# Nanobody design against NADH dehydrogenase assembly factor 3

The target is NADH dehydrogenase [ubiquinone] 1 alpha subcomplex assembly factor 3, from Pseudomonadota.

Target sequence: MHIQQDETTATYQIKRYEPGKIWINEACYEQSVIIRPHQLIVPWEPNQFADLTTRHFESLYDNKPDILLLGTGEISAIPSDDLLQELWQKGIGIEFMDSRRACFTYTVLAAEERNVAACIIIQ

Starting nanobody, numbered sequentially along the chain: QVQLQESGGGLVQAGGSLRLSCAASGSISDFLLATWYRQAPGKQREWVATMFGSGLTLYASSVEGRFTLSRDNAKNTVYLQMNSLKPEDTAVYYCNLLKGEQLYWGQGTQVTVSS

Computed backbone of the complex, before any changes:
Amino acid sequence: MHIQQDETTATYQIKRYEPGKIWINEACYEQSVIIRPHQLIVPWEPNQFADLTTRHFESLYDNKPDILLLGTGEISAIPSDDLLQELWQKGIGIEFMDSRRACFTYTVLAAEERNVAACIIIQ
Amino acid sequence: QVQLQESGGGLVQAGGSLRLSCAASGSISDFLLATWYRQAPGKQREWVATMFGSGLTLYASSVEGRFTLSRDNAKNTVYLQMNSLKPEDTAVYYCNLLKGEQLYWGQGTQVTVSS
């Protein structure tokens, strides 16, 4: 049985990822991004995981996704308990992984038409 | 390569229960997503439930409260417990698994709920 994994109505699609670069639609970006099926925010200020604070997620507060992914850069990293607690107090739980895996996970979820956002550090 | 095999489908009366299994041929301890879908004849595929590698579970509103995901890493298996089944739950159920950079699919198992 064949299920159409690549079919999507999303305005913004991740096409390729390399260290330091992300291709979204026809454009290549060398800055961190927040991507949703119908919204792209570039640049997203952080360019490394250590700089993340709760203010970097403020654009999501008024229209929270069901699924929030955090791409932590080239190396998978775990957010501090303090950062996770502050986000939970704002009503945001995150799934975190390295940025390459975040791109693949986002692409699968977006193709399923899920209410997903990915905050992806490009470094 | 990982191969997936669904099992546990069958015919059940409305109000009954079934447990579906999605057994992998290799380790699942590092999966990113494990997802169940269903497709009834003549309808589009419908998302049912997703488990993240972290253990977070999400359910479609049509099944929330009745279906439960779980995993057993020792058996390389993800389960979908389906309770309070309705005729509308009749479909072929498919699992997939996102591991690394690859998405793996099973072949599906039929669930039929009679009234």
């Amino acid at each position: 049985m064949h299920i159409q994994q690549d079919e999507t109505t999303a305005t913004y699609q991740i096409k390729r990822y390399e260290p330091g670069k992300i291709w979204i639609n026809e454009a290549c970006y060398e800055q961190s991004v927040i991507i949703r099926p119908h919204q792209l925010i570039v640049p997203w200020e952080p360019n490394q995981f250590a700089d993340l604070t709760t203010r970097h997620f403020e654009s999501l507060y008024d229209n929270k996704p069901d699924i929030l992914l955090l791409g932590t850069g080239e190396i998978s990293a775990i957010p501090s308990d303090d950062l996770l607690q502050e986000l939970w107090q704002k009503g945001i739980g995150i799934e975190f992984m390295d940025s390459r895996r975040a791109c693949f996970t986002y692409t699968v979820l977006a193709a399923e038409e899920r209410n997903v956002a990915a905050c992806i550090i490009i470094q | 390569q990982v191969q997936l095999q669904e099992s546990g489908g069958g015919l059940v009366q409305a109000g009954g229960s079934l447990r579906l299994s999605c057994a992998a041929s290799g380790s699942i301890s590092d999966f990113l997503l494990a997802t169940w879908y269903r497709q009834a004849p003549g309808k589009q595929r419908e998302w049912v439930a997703t488990m993240f590698g972290s253990g977070l579970t999400l359910y479609a509103s049509s099944v929330e409260g009745r279906f439960t995901l779980s995993r057993d890493n020792a058996k390389n298996t993800v389960y979908l417990q389906m309770n309070s089944l309705k005729p509308e739950d009749t479909a072929v159920y498919y699992c997939n698994l996102l591991k690394g950079e690859q998405l793996y699919w099973g072949q599906g198992t039929q669930v039929t709920v009679s009234s």

All structures and outcomes here are computed predictions, with no binding measurements behind them.

## L to R at position 56 and G to E at position 100

In the starting nanobody, L56 in CDR2 rests against target E95, and G100 in CDR3 only grazes target R101. With both changes, computed binding goes up sharply. This design becomes the reference, the best so far, on which later changes are made and judged.

R56 forms a salt bridge with target E95, lies against G93 and hydrogen bonds to the target backbone at D66 and G93. Binder E100 makes no lasting contact. Giving an acidic target residue a polar partner probably explains the gain, although neither change is tested alone.

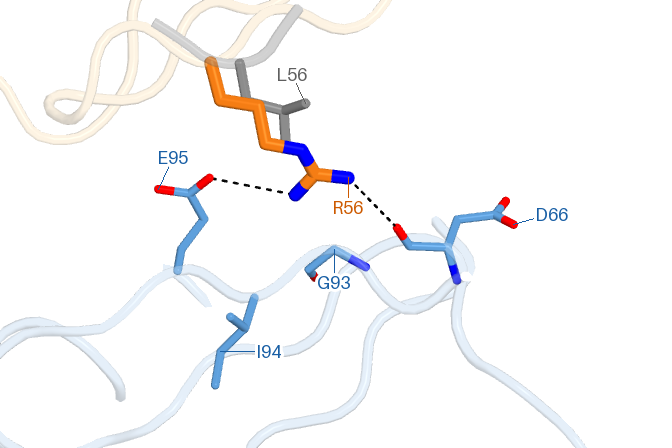
L to R at position 56 beside target D66, G93, I94 and E95, with the old side chain gray, the new one orange and target residues blue. The close-ups each come from a single predicted structure, whose polar contacts are dashed; the text counts only contacts that most of the models share.

## T to M at position 50

T50 in CDR2 only brushes target R114 in the reference. The methionine design ranks lower and is set aside.

M50 reaches target L109 and R114, but binder L33 loses its contact with target T105. The longer side chain may crowd this spot and disturb the packing nearby.

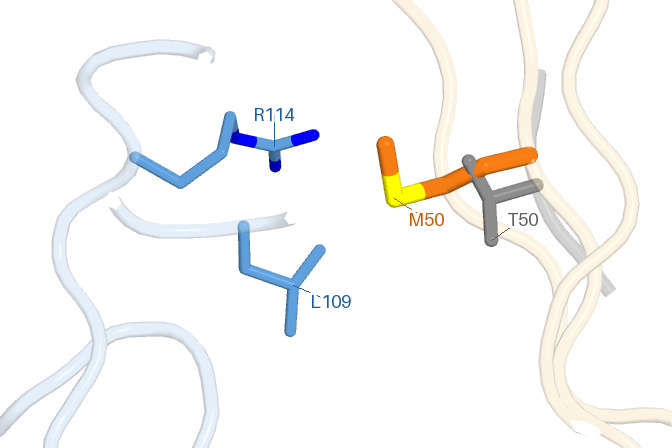
T to M at position 50, with target L109 and R114.

## L to S at position 32 and S to D at position 54

L32 in CDR1 lies against target R101, and S54 in CDR2 hydrogen bonds to target E95. Together the changes are predicted to impair binding severely, so the reference stands.

The nanobody can no longer be placed reliably on the target. Aspartate would put a negative charge beside target E95, and serine offers R101 less surface than leucine does. Either could contribute.

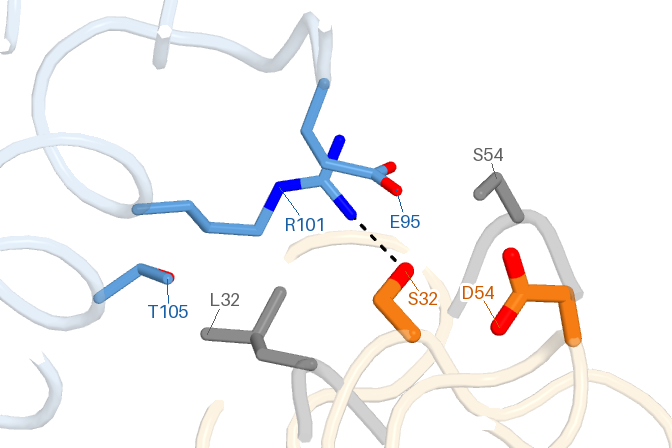
L to S at position 32 and S to D at position 54, with target E95, R101 and T105.

## L to D at position 32

Binder L32, which leans on target R101, now changes alone. The design is expected to be a stronger binder and becomes the reference.

D32 forms a salt bridge with target R101. The arginine appears to be better served by an opposite charge than by a hydrophobic neighbor.

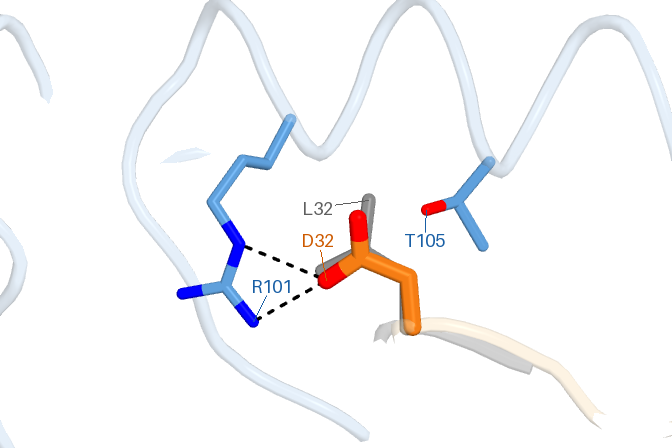
L to D at position 32, with target R101 and T105.

## F to N at position 52 and L to I at position 98

F52 in CDR2 sits against target I67, E95 and L109, while L98 in CDR3 meets target T105 and V108. Computed binding goes down steeply, and neither change is kept.

No dependable bound arrangement emerges. Replacing an aromatic ring with a small amide plausibly removes hydrophobic packing, though the different branching of isoleucine may also matter.

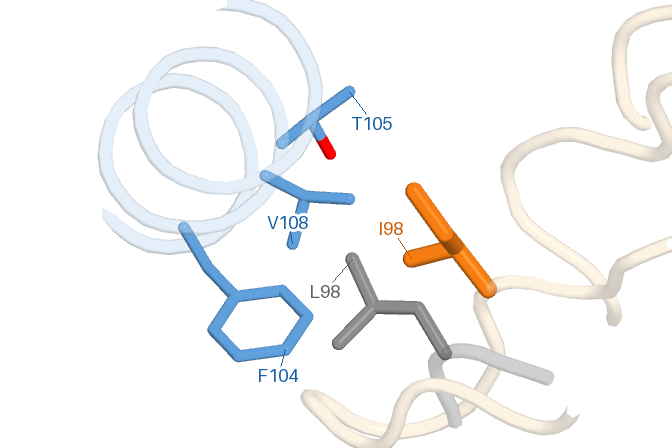
L to I at position 98, with target F104, T105 and V108.

## T to S at position 50 and K to L at position 99

In the current reference, binder T50 hydrogen bonds to target R114, and K99 in CDR3 has no stable partner on the target. This design ranks higher and takes over as the reference.

S50 gives up the hydrogen bond and just grazes target L109, while L99 makes no lasting contact. Binder F52 gains target L69 and T105, and framework W47 gains target E112. Binder L33 loses target T105, and binder L98 loses target V108. A smaller residue at position 50 may let the aromatic rings settle closer, but the credit cannot be divided between the two changes.

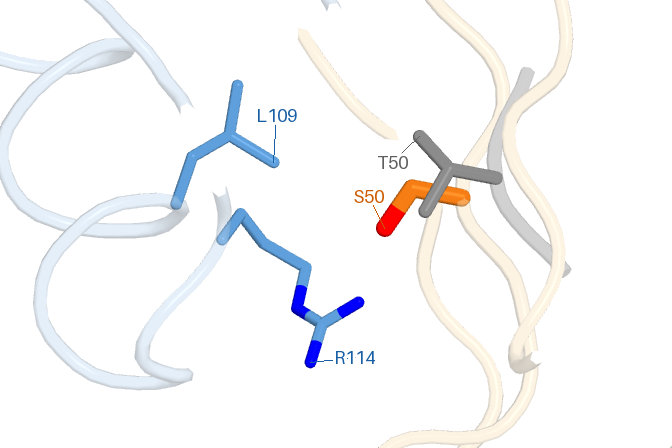
T to S at position 50, with target L109 and R114.

## R to V at position 56

Binder R56 now lies along target G93 and E95, with a salt bridge to E95 and a hydrogen bond to the backbone of I94. Valine is predicted to impair binding, so arginine stays.

V56 only rests against target E95. Its short, nonpolar side chain can make neither polar interaction, which probably accounts for the loss.

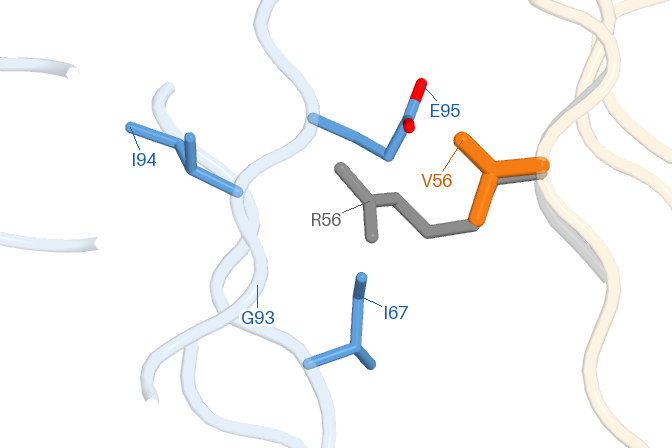
R to V at position 56, with target I67, G93, I94 and E95.

## S to G at position 50

Binder S50 has only a glancing contact with target L109. With glycine, computed binding is essentially unchanged, and the reference keeps serine.

G50 has no persistent target contact, and L103 in CDR3 loses touch with target V108. The serine hydroxyl seems to add little, consistent with small size being what matters here.

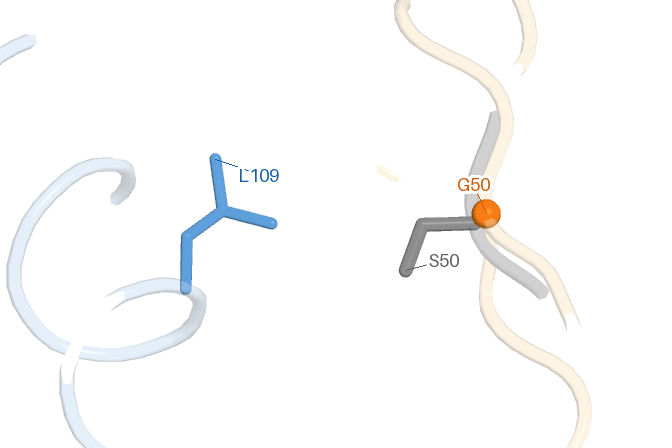
S to G at position 50, with target L109.

## S to N at position 54 and L to M at position 98

Binder S54 hydrogen bonds to target E95, and binder L98 rests on target F104 and T105. The design is expected to be a much weaker binder and is dropped.

N54 keeps the hydrogen bond, and M98 keeps leucine's partners while adding target V108. However, binder L33 loses V108, and binder F52 loses target T105 and L109. One or both larger side chains may ease these neighbors off the target helix.

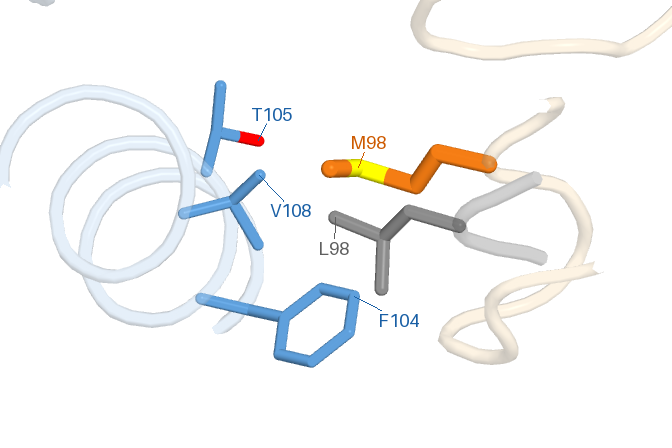
L to M at position 98, with target F104, T105 and V108.

## R to P at position 56 and E to P at position 101

Binder R56 engages target G93, I94 and E95. E101 in CDR3 lies against target R100 and F104 and forms a salt bridge with R100. The double proline design ranks far lower, leaving the reference in place.

Its placement on the target is uncertain. Both salt-bridging side chains are gone, and proline may also distort either loop by restricting its backbone. These effects cannot be separated.

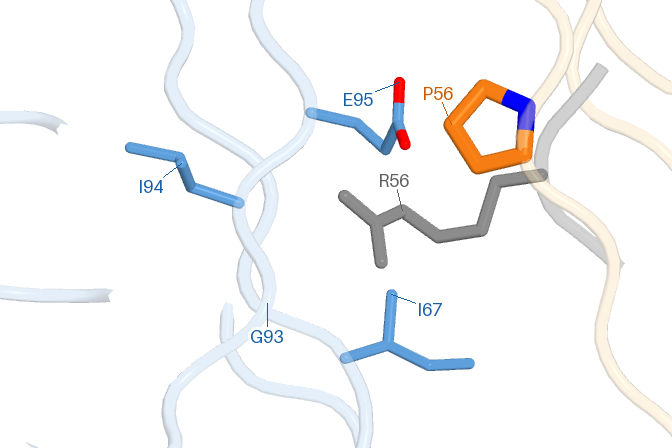
R to P at position 56, with target I67, G93, I94 and E95.

## L to F at position 33 and S to K at position 54

L33 in CDR1 nestles against target V108 and L109, while binder S54 hydrogen bonds to target E95. Computed binding goes down by a wide margin, and both changes are discarded.

The nanobody shifts on the target. F33 touches target T105, V108 and L109, and K54 trades target E95 for F96, lying against it and bonding to its backbone. Binder D30 gains a salt bridge with target R101, but binder W47 loses target E112, and binder F52 loses target L69 and T105. The added bulk probably forces a poorer overall fit despite the new contacts.

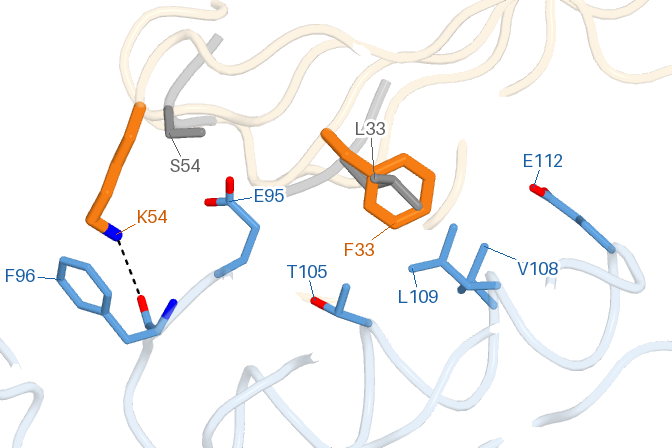
L to F at position 33 and S to K at position 54, with target E95, F96, T105, V108, L109 and E112.

## R to Q at position 56

Binder R56 pairs its charge with target E95, touches G93 and bonds to the backbone of I94. The glutamine design ranks about level with the reference, which retains arginine.

Q56 hydrogen bonds to both target E95 and the I94 backbone. This suggests that reach and hydrogen bond donation matter more here than positive charge.

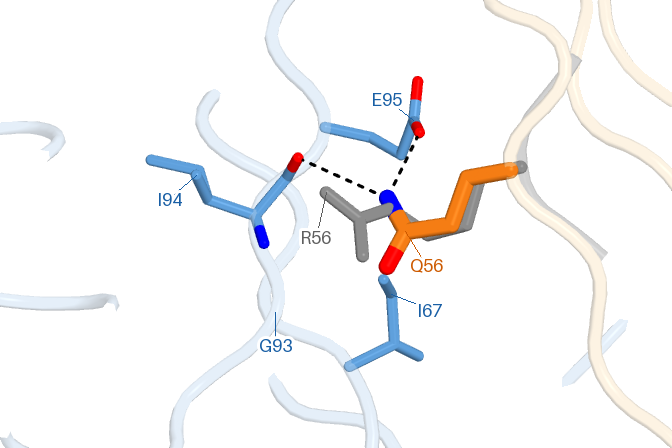
R to Q at position 56, with target I67, G93, I94 and E95.

## D to K at position 32

Binder D32 sits against target R101 in a salt bridge. Reversing the charge is predicted to impair binding greatly, and aspartate is retained.

The prediction settles on no reliable complex. Repulsion between lysine and target R101 is the likely cause, in keeping with the earlier gain from aspartate.

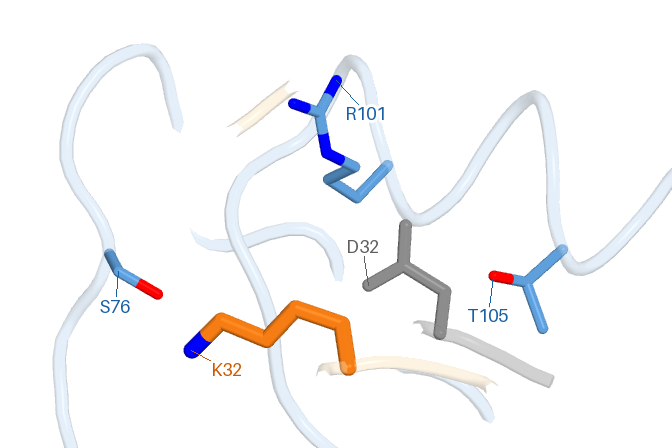
D to K at position 32, with target S76, R101 and T105.

## L to Y at position 58

L58 in CDR2 makes a hydrophobic contact with target I67. The tyrosine design is expected to be a weaker binder and is not carried forward.

Y58 still touches target I67 and adds a hydrogen bond to E95, while binder S50 gains one to target R114. Binder R56, however, loses its bond to the target I94 backbone. Tyrosine may compete with arginine for room around E95, at a cost the new bonds do not repay.

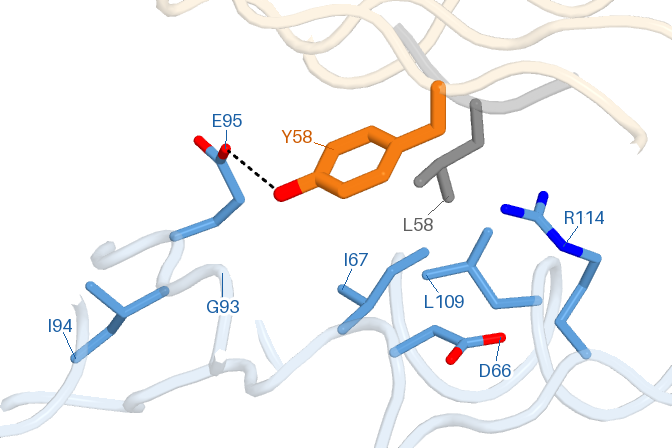
L to Y at position 58, with target residues including I67, I94, E95 and R114.

## F to V at position 52 and L to N at position 98

Binder F52 spans target I67, L69, E95, T105 and L109, and binder L98 covers target F104 and T105. This design ranks far lower than the reference and is set aside.

V52 reaches only target I67 and E95, and N98 only target F104. The nanobody moves, bringing binder L103 onto F104 and breaking the bond from binder R56 to target I94. Reduced hydrophobic packing at either or both positions is the likely explanation.

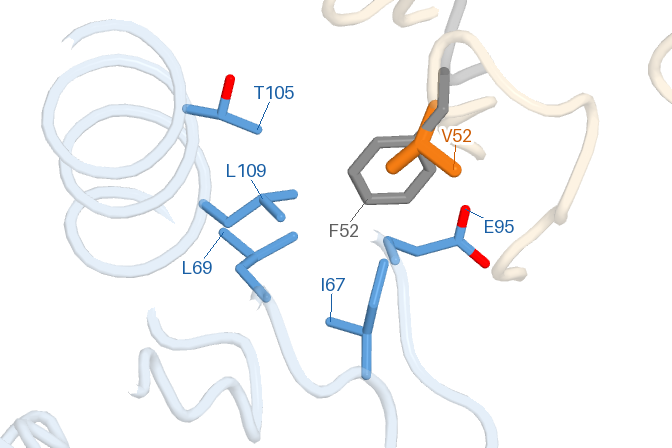
F to V at position 52, with target I67, L69, E95, T105 and L109.

## F to K at position 52

The ring of binder F52 links the target's strand residues I67, L69 and E95 with its helix residues T105 and L109. With lysine as the only change, computed binding goes down drastically, so phenylalanine stays.

No trustworthy binding position is found. Although target E95 is nearby, the patch is largely hydrophobic and probably suits a flat ring much better than a flexible, charged chain.

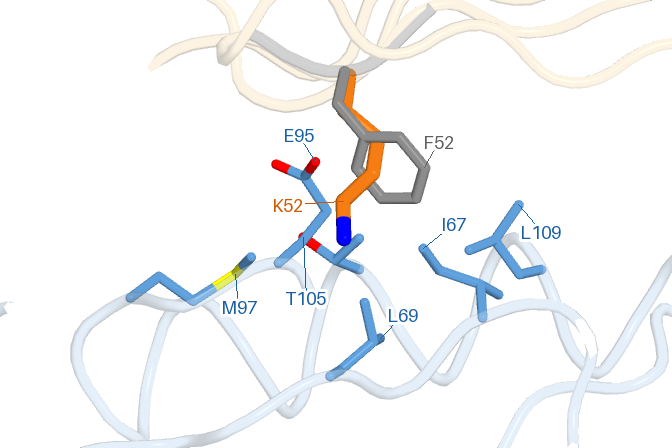
F to K at position 52, laid onto the reference's pose, with target I67, L69, E95, M97, T105 and L109.

## R to I at position 56

Binder R56 contacts target G93 and makes polar bonds to E95 and the I94 backbone. The isoleucine design is expected to be a far weaker binder, and the reference holds.

I56 merely leans on target E95. As with valine, the missing hydrogen bonds probably matter, but the contacts do not explain why isoleucine costs more.

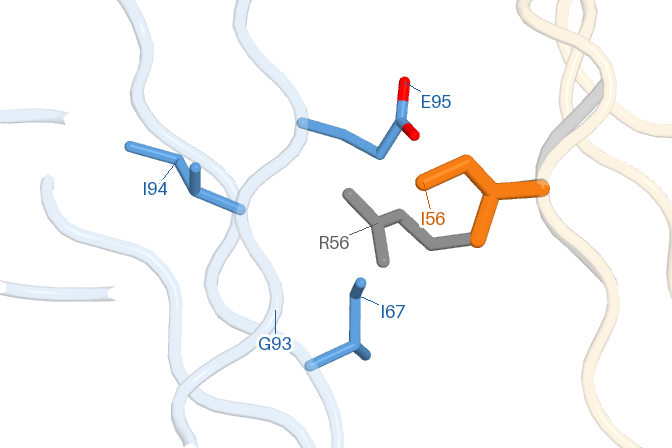
R to I at position 56, with target I67, G93, I94 and E95.

## The final design

The best design carries L to D at position 32, T to S at position 50, L to R at position 56, K to L at position 99 and G to E at position 100. It ranks far higher than the starting nanobody, and its interface is predicted with confidence.

Final sequence: QVQLQESGGGLVQAGGSLRLSCAASGSISDFDLATWYRQAPGKQREWVASMFGSGRTLYASSVEGRFTLSRDNAKNTVYLQMNSLKPEDTAVYYCNLLLEEQLYWGQGTQVTVSS

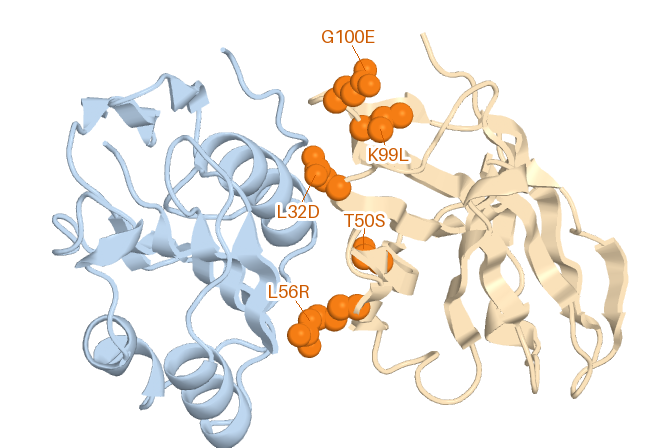
The whole final complex, with the target pale blue, the binder pale orange and side chains that differ from the start as orange spheres.

## What this target wants from a binder

The predictions favor a hydrophobic center with matched polar groups around it. Binder F52 supplies an aromatic ring between the target's strands and helix. Leucines at positions 33, 98 and 103 cover target F104, T105, V108 and L109, and binder L58 covers target I67. Positions 33 and 98 change only alongside others, so their individual preferences remain uncertain.

Around that center, the predictions favor an acid at position 32 facing target R101, and a long hydrogen bond donor at position 56, arginine or glutamine, for target E95 and the I94 backbone. Serine or glycine suits position 50, and serine at position 54 offers E95 a compact partner. Binder E101 pairs with target R100, while framework Y37, R45 and W47 gather around target E112, though none of these is tested alone. Binder L99 and E100 have no demonstrated role of their own.

The predictions disfavor lysine at positions 32 and 52, branched hydrophobic residues at 56, methionine at 50 and tyrosine at 58. Added bulk calls for particular caution, since several designs gain local contacts, lose others nearby and rank lower.